# A nanobody against a DUF1540 domain

The nanobody covers a surface formed by two stretches of a DUF1540 domain-containing protein from the Terrabacteria group. One runs from a loop into a short helix and displays phenylalanine, leucine and isoleucine side chains. The other is a largely polar helical turn.

Target: MATRVDCNARTCGYNENSKCNKKNIDVEGLFAKSKIGTFCQSFKNPHDSQNLMKEIASEMTGGDNVIHVSCSANYCVYNKDNYCSAREITVGNEEAKYRSETQCDSFKLR

Starting nanobody: EVQLVESGGGLVQAGGSLRLSCVASGITEYHFQMAWYRQPPGNERDWVATIKNKLAEYADSVKGRFTVSRDNAKNTLYLQMNSLEPEDTATYYCWDRKKKIWGQGTLVTVSS

Folding the sequences together gives this model.
Amino acid sequence: MATRVDCNARTCGYNENSKCNKKNIDVEGLFAKSKIGTFCQSFKNPHDSQNLMKEIASEMTGGDNVIHVSCSANYCVYNKDNYCSAREITVGNEEAKYRSETQCDSFKLR
Amino acid sequence: EVQLVESGGGLVQAGGSLRLSCVASGITEYHFQMAWYRQPPGNERDWVATIKNKLAEYADSVKGRFTVSRDNAKNTLYLQMNSLEPEDTATYYCWDRKKKIWGQGTLVTVSS
């Protein structure tokens, strides 16, 4: 199932114009019952190394932000068999330096 | 190898307070989530509070009464529990998100 992913983590190399452009992302949220217990496992800061910039470019959708989201947050109402069934989600937070500082702001406890 | 050890549980009267501690025996990373969960007798484990960096979130049932915090120098996660109610009776567990490990639990019993 494809999901539109808005993303406020501007330090992520897949972020273009506040949208995620990675073909597939993983959201981690094992046992999470709130949004801060989740994070985008796919977050990459391209300034960490030159190899990351090349890897990121190879995984971009070419501007399409309708992507496949895997998610381990099984208490979220949108989680269907470890995939996100939401039509749109938002990933925060703007000041993230590490993937652990991101979160699914659209998380809704079942 | 990291272990989490909870302490501070006990028997307390309704309206009382307790402070739980969770001491990590290894290096923990403050920008990753740590959390408190509780398991009431005969029930499923239930979320209480999460802390990530400077942000904290709480289950609705404990908001305003419980406060999660951590002391990075001591590798210790705290749960301050005020205005305790009999419904707060449970074994309280510490959870480290990055290492995906639980502590052994500490029992809190709140009598009316």
């Amino acid at each position: 199932m494809a999901t539109r992913v808005d993303c406020n983590a501007r330090t992520c190399g897949y972020n273009e114009n506040s949208k995620c452009n990675k073909k597939n992302i993983d959201v981690e949220g094992l046992f999470a019952k709130s949004k801060i217990g989740t994070f985008c496992q796919s977050f990459k800061n391209p300034h960490d190394s030159q190899n990351l910039m090349k890897e990121i470019a190879s995984e971009m959708t070419g501007g399409d932000n309708v992507i496949h989201v895997s998610c381990s947050a099984n208490y979220c109402v949108y989680n269907k068999d470890n995939y996100c069934s939401a039509r749109e989600i938002t990933v925060g937070n703007e000041e993230a330096k590490y993937r652990s500082e991101t979160q699914c702001d659209s998380f809704k406890l079942r | 190898e990291v272990q989490l050890v909870e302490s501070g549980g006990g028997l307390v009267q309704a309206g009382g307070s307790l402070r739980l501690s969770c001491v990590a025996s290894g290096i923990t990373e403050y920008h990753f989530q740590m959390a408190w969960y509780r398991q009431p007798p005969g029930n499923e484990r239930d979320w209480v509070a999460t802390i990530k960096n400077k942000l904290a979130e709480y289950a609705d049932s404990v908001k305003g009464r419980f406060t999660v915090s951590r002391d990075n120098a001591k590798n210790t996660l705290y749960l301050q529990m005020n205005s305790l109610e009999p419904e707060d009776t449970a074994t309280y567990y510490c959870w480290d998100r990055k290492k995906k490990i639980w502590g052994q639990g500490t029992l809190v019993t709140v009598s009316s």

Every structure and outcome here comes from prediction, and no binding has been measured. Residues are numbered sequentially along each chain, without an antibody numbering scheme. Substitutions are always in the binder, and each mutant is compared with the parent sequence, the best design so far.

## CDR2 and CDR3 contacts

N53L replaces a CDR2 asparagine that hydrogen bonds to target Glu101. The result is a large predicted loss, with no reliable binding pose. Leucine cannot donate a hydrogen bond, so it probably leaves the carboxylate short of a partner.

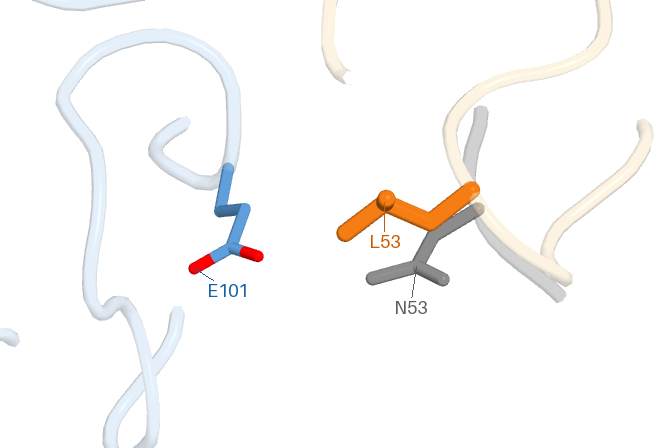
N53L beside target Glu101, with the old side chain gray, the new one orange and the target blue. These views use one predicted model apiece and draw its polar contacts as dashes; some don't hold up in repeat predictions, and the text doesn't count them.

K52L+R97I changes two basic residues. Lys52 in CDR2 rests on target Ile36 and hydrogen bonds to the backbone of Ile36, Thr38, Ser100 and Thr102. Arg97 in CDR3 lies against target Gly29, Leu30 and Phe39 and bonds to the Leu30 backbone. This mutant comes out far behind in the prediction and cannot be placed confidently. Both side chains lose their hydrogen-bond donors, and their effects cannot be separated here.

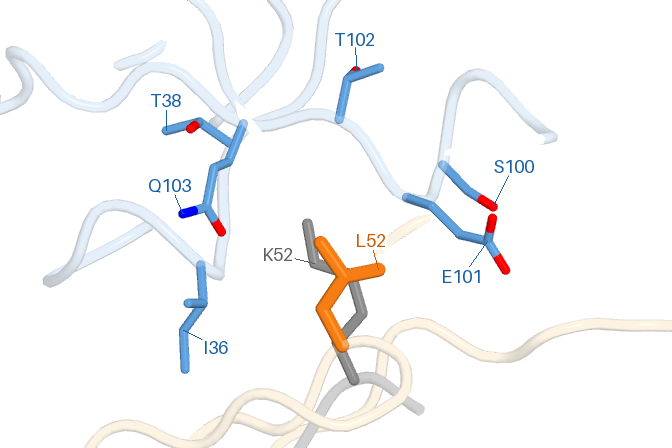
K52L among target Ile36, Thr38 and Ser100 to Gln103.

## The CDR1 side of the interface

F32L+R97Y alters Arg97 together with Phe32, which sits against target Phe39 and Ser100. A plain predicted loss follows, and the pose is uncertain. Leucine may fill the ring's space poorly, though the tyrosine could also be responsible.

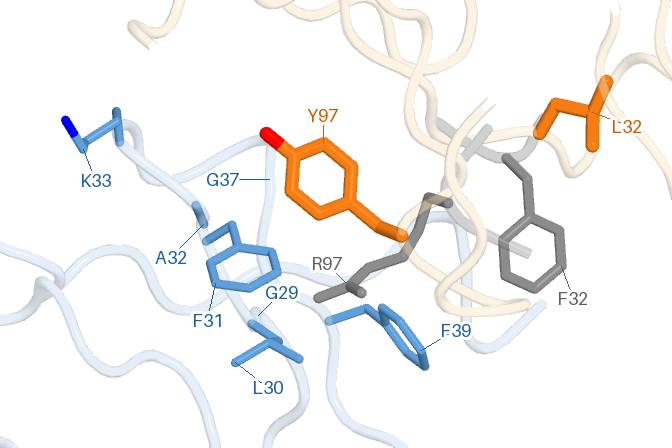
R97Y and F32L with target Gly29 to Lys33, Gly37 and Phe39.

F32W+A56V changes the same phenylalanine and a CDR2 alanine that only grazes target Ile36. The pair comes out ahead in the prediction and becomes the parent sequence. Trp32 keeps the Phe39 and Ser100 contacts, Val56 remains peripheral, and Arg97 loses its packing against target Gly29 and Leu30. The larger ring may cover its site better, but neither substitution is tested alone.

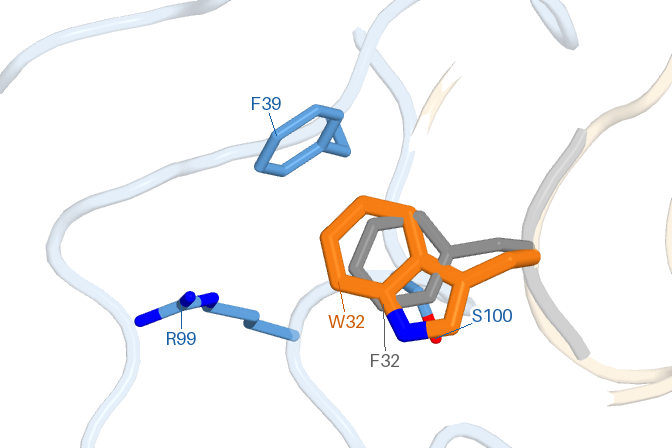
F32W beside target Phe39, Arg99 and Ser100.

W32N+E57D replaces that tryptophan and shortens Glu57 in CDR2, which contacts target Ser34 and Ile36 and hydrogen bonds to Ser34 and the Lys35 and Ile36 backbone. The predicted loss is large, and no dependable pose emerges. Aspartate may fall short of these partners, but the ring has gone too.

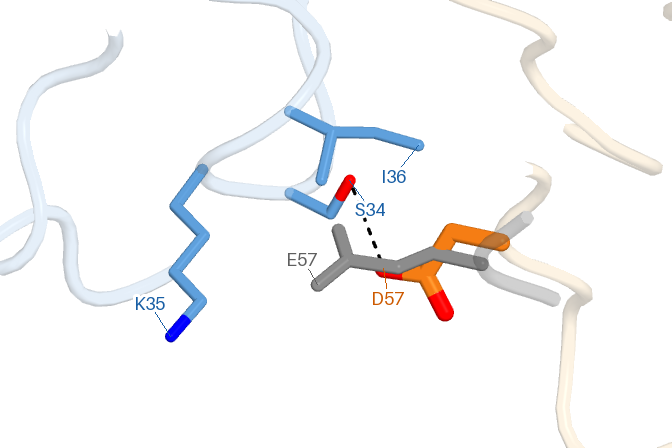
E57D beside target Ser34, Lys35 and Ile36.

In H31L+W32N, the asparagine is paired with replacement of His31, which lies against target Tyr98 and Glu101 and hydrogen bonds to Ser100 through both side chain and backbone. This too falls far behind in the prediction, with the complex unresolved. Two neighbouring rings disappear together, leaving the cause ambiguous.

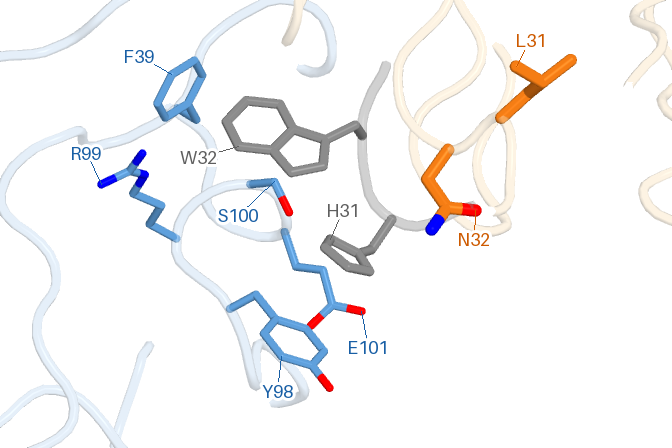
H31L+W32N laid onto the earlier design's pose, with target Phe39 and Tyr98 to Glu101.

W32N alone removes the ring lying against target Phe39 and Ser100. It brings a large predicted loss and no trustworthy pose. A small amide presumably cannot replace a broad aromatic face. Since this substitution is enough, the preceding two mutants say little about E57D or H31L.

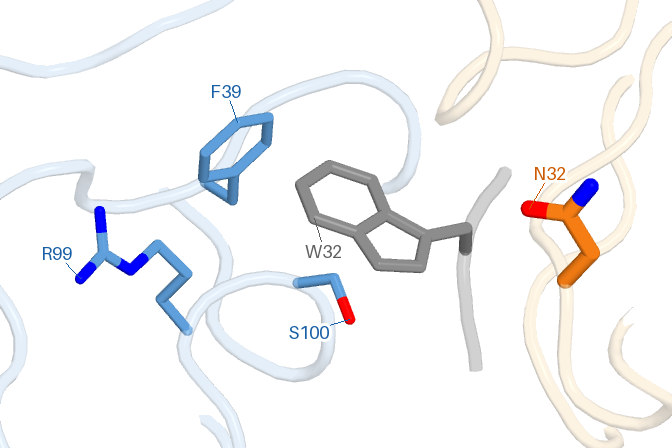
W32N beside target Phe39, Arg99 and Ser100.

## Around the target's polar turn

K54R exchanges a CDR2 lysine that has no lasting contact with the target. The prediction is essentially unchanged, and the parent sequence stays. Arginine finds no steady partner either, which probably explains the indifference.

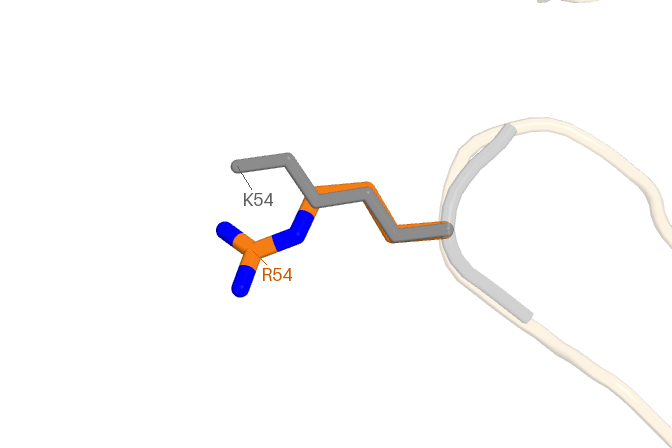
K54R, with no target residue near enough to be drawn.

W32R+Q33R replaces Trp32, against target Phe39 and Ser100, and Gln33, against target Gly37. The mutant ends up far behind in the prediction, without a credible pose. Adjacent long cations may be hard to accommodate here, although losing the ring could suffice.

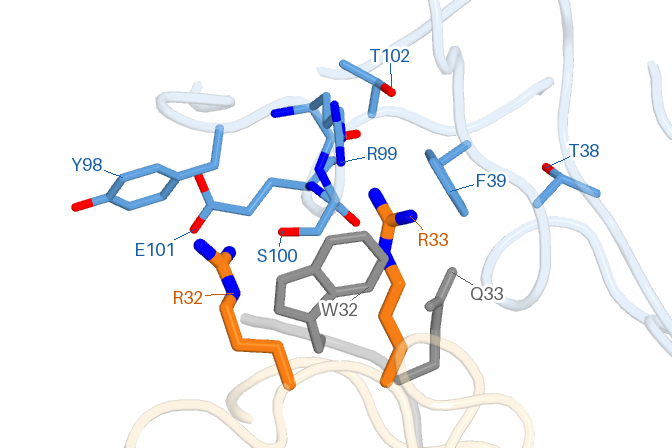
W32R+Q33R laid onto the earlier design's pose, with target Thr38, Phe39 and Tyr98 to Thr102.

K52R replaces the lysine that bonds to the target backbone at Ile36, Thr38, Ser100 and Thr102 and, in this parent, touches Ile36 and Glu101. It gives a large predicted gain and joins F32W and A56V in the parent sequence. Arg52 gives up those backbone bonds, lies along Glu101 and hydrogen bonds to target Gln103. Trp32 now touches target Arg99, Gln33 bonds to the Ser100 backbone and Arg97 regains Gly29, while Gln33 leaves Gly37 and Trp95 leaves Leu30. Arginine's longer reach and flat guanidinium group may let the nanobody settle better against the turn.

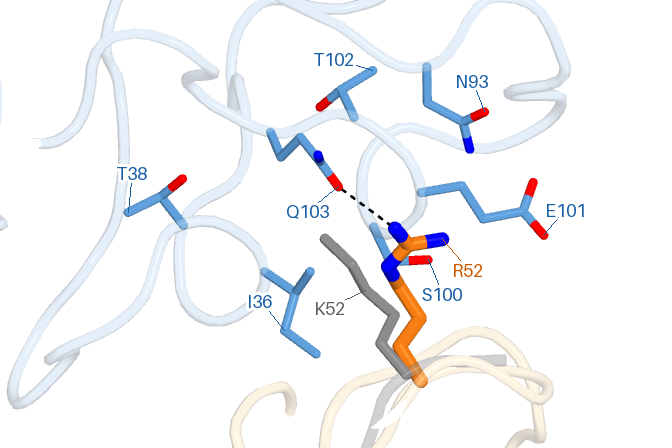
K52R among target Ile36, Thr38, Asn93 and Ser100 to Gln103.

## Along the target's Glu28 to Phe39 stretch

L55R changes a CDR2 leucine resting on target Ile36. This one comes out behind in the prediction. Arg55 only brushes Ile36 and Gln103. Although Arg52 picks up Ile36, Trp32 loses target Arg99 and Glu57 no longer presses against Ser34. A charged group is probably a poorer neighbour for isoleucine than leucine is.

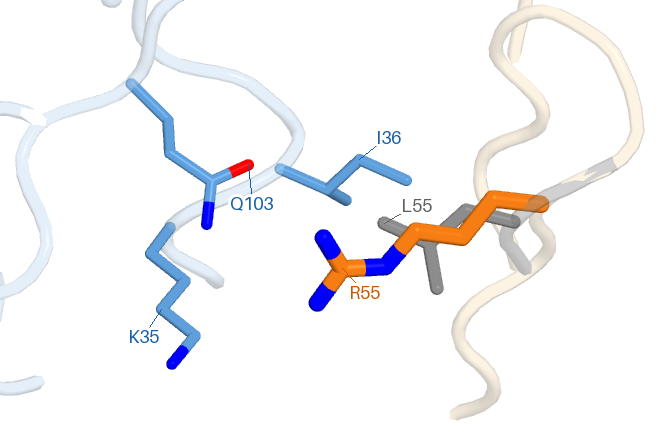
L55R near target Lys35, Ile36 and Gln103.

R97A truncates an arginine that now forms a salt bridge with target Glu28, touches Gly29 and Phe39, and bonds to the Leu30 and Gly37 backbone. The prediction stays about level, and the parent keeps Arg97. Alanine makes no steady contact, while Trp95 regains target Leu30 and Leu55 loses Ile36. The contacts do not explain this tolerance, so even a well-connected side chain can be dispensable.

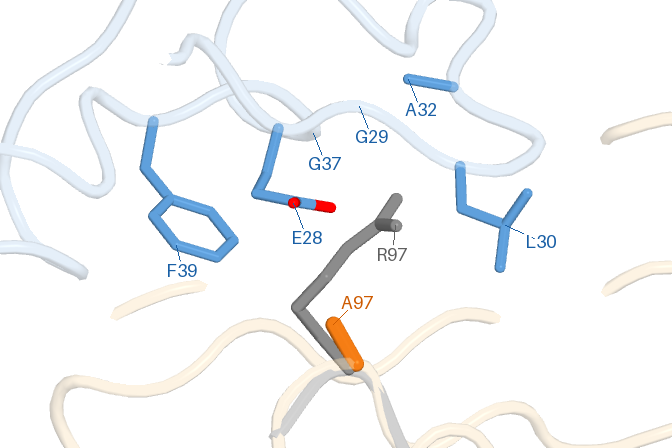
R97A with target Glu28 to Leu30, Ala32, Gly37 and Phe39.

Q33V removes the CDR1 amide that hydrogen bonds to the target backbone at Ile36 and Ser100. A large predicted loss results. Valine scarcely reaches either residue, Trp32 loses target Arg99, and Asn53 loses its bond to Glu101. New contacts from Arg52 to the Glu101 backbone and from Trp95 to Leu30 do not compensate. Glutamine appears to tie the target's two stretches together, which a short nonpolar group cannot do.

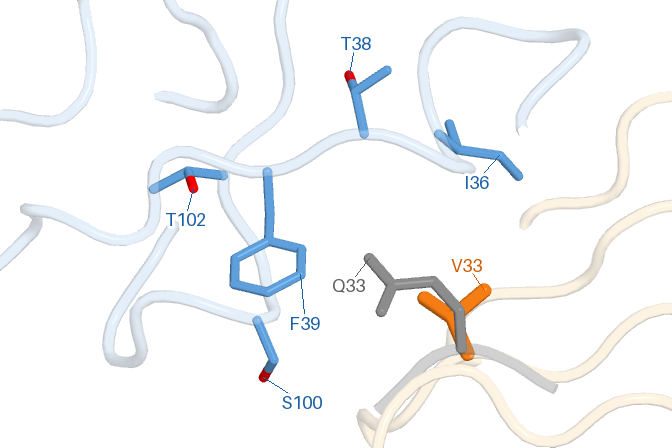
Q33V among target Ile36, Thr38, Phe39, Ser100 and Thr102.

## CDR contacts across both stretches

H31M+R52K replaces His31, at target Tyr98, Ser100 and Glu101, and Arg52, at Glu101 and Gln103. The prediction puts it far behind, with no convincing pose. Undoing K52R probably contributes, but earlier parents docked with lysine, which suggests that losing the histidine's ring and hydrogen bonding also matters.

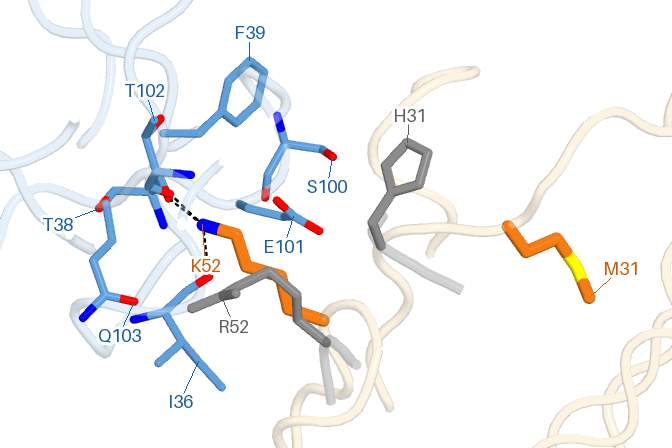
R52K and H31M with target Ile36, Thr38, Phe39 and Ser100 to Gln103.

E57L+R97K alters Glu57, bonded to target Ser34 and the Ile36 backbone, and Arg97, paired with target Glu28. Here the predicted loss is large and the docking uncertain. Because position 97 tolerates alanine, the missing carboxylate at 57 is the likelier cause, though it is not isolated.

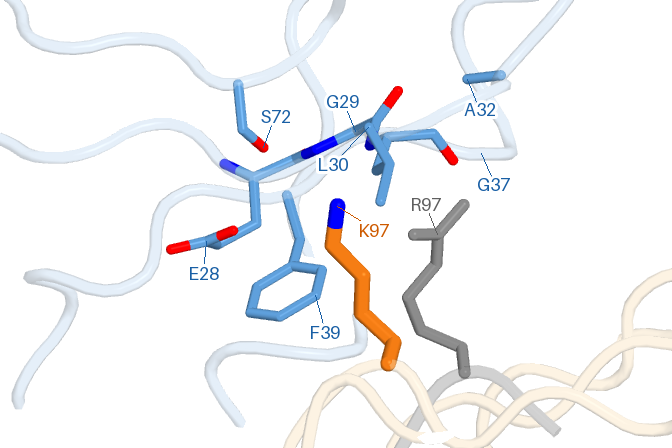
R97K with target Glu28 to Leu30, Ala32, Gly37, Phe39 and Ser72.

R97P+K100R changes Arg97 again, along with a CDR3 lysine that just grazes target Glu28. It comes out far behind in the prediction. Pro97 hardly contacts Glu28, while Arg100 takes over the salt bridge and reaches target Leu30 and Ser72. Arg52 gains Ile36 and the Thr102 backbone. However, His31 loses its backbone bond to target Ser100, Trp32 leaves Phe39, Asp46 loses its salt bridge to Lys33, and binder Lys98 approaches the like-charged target Arg99. Proline may distort CDR3, or Arg100 may pull the nanobody out of position.

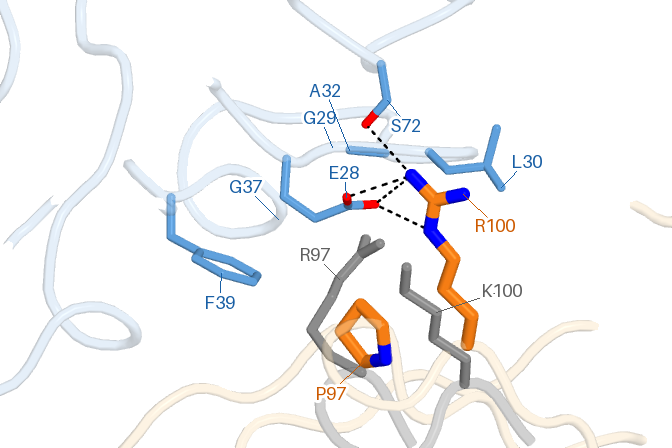
R97P+K100R with target Glu28 to Leu30, Ala32, Gly37, Phe39 and Ser72.

## What this target wants

The best design carries F32W+K52R+A56V and comes out far ahead of the start in the prediction, with a confidently modelled interface.

Final nanobody: EVQLVESGGGLVQAGGSLRLSCVASGITEYHWQMAWYRQPPGNERDWVATIRNKLVEYADSVKGRFTVSRDNAKNTLYLQMNSLEPEDTATYYCWDRKKKIWGQGTLVTVSS

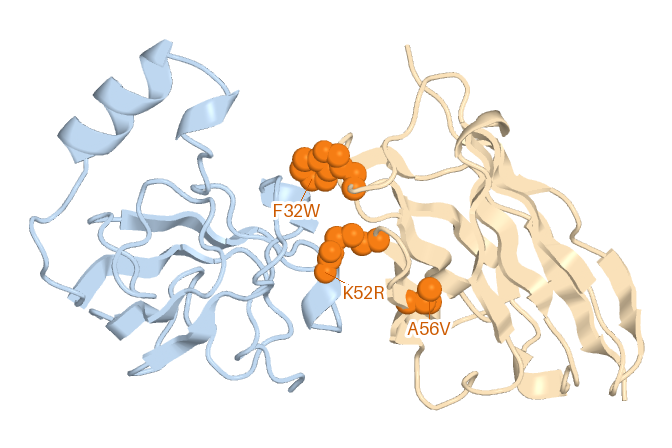
The whole final complex, with the target pale blue, the binder pale orange and side chains that differ from the start as orange spheres.

The predictions favor a large aromatic residue at binder position 32, against target Phe39 and the polar turn, and arginine at 52, reaching Glu101 and Gln103. They favor hydrogen-bonding amides at 33 and 53, and leucine at 55 beside target Ile36. His31 and Glu57 seem worth keeping, though that evidence comes only from paired substitutions.

The framework contributes as well. Binder Tyr37 and Trp102 join CDR3's Trp95 around target Phe31, and Asp46 pairs with target Lys33, but none of these is varied. Position 54 accepts arginine and 97 accepts alanine with little predicted change.

The predictions argue against a small polar residue at 32, aliphatic replacements for the amides at 33 and 53, arginine at 55, and CDR3 changes that gain local contacts at the expense of those made by CDR1.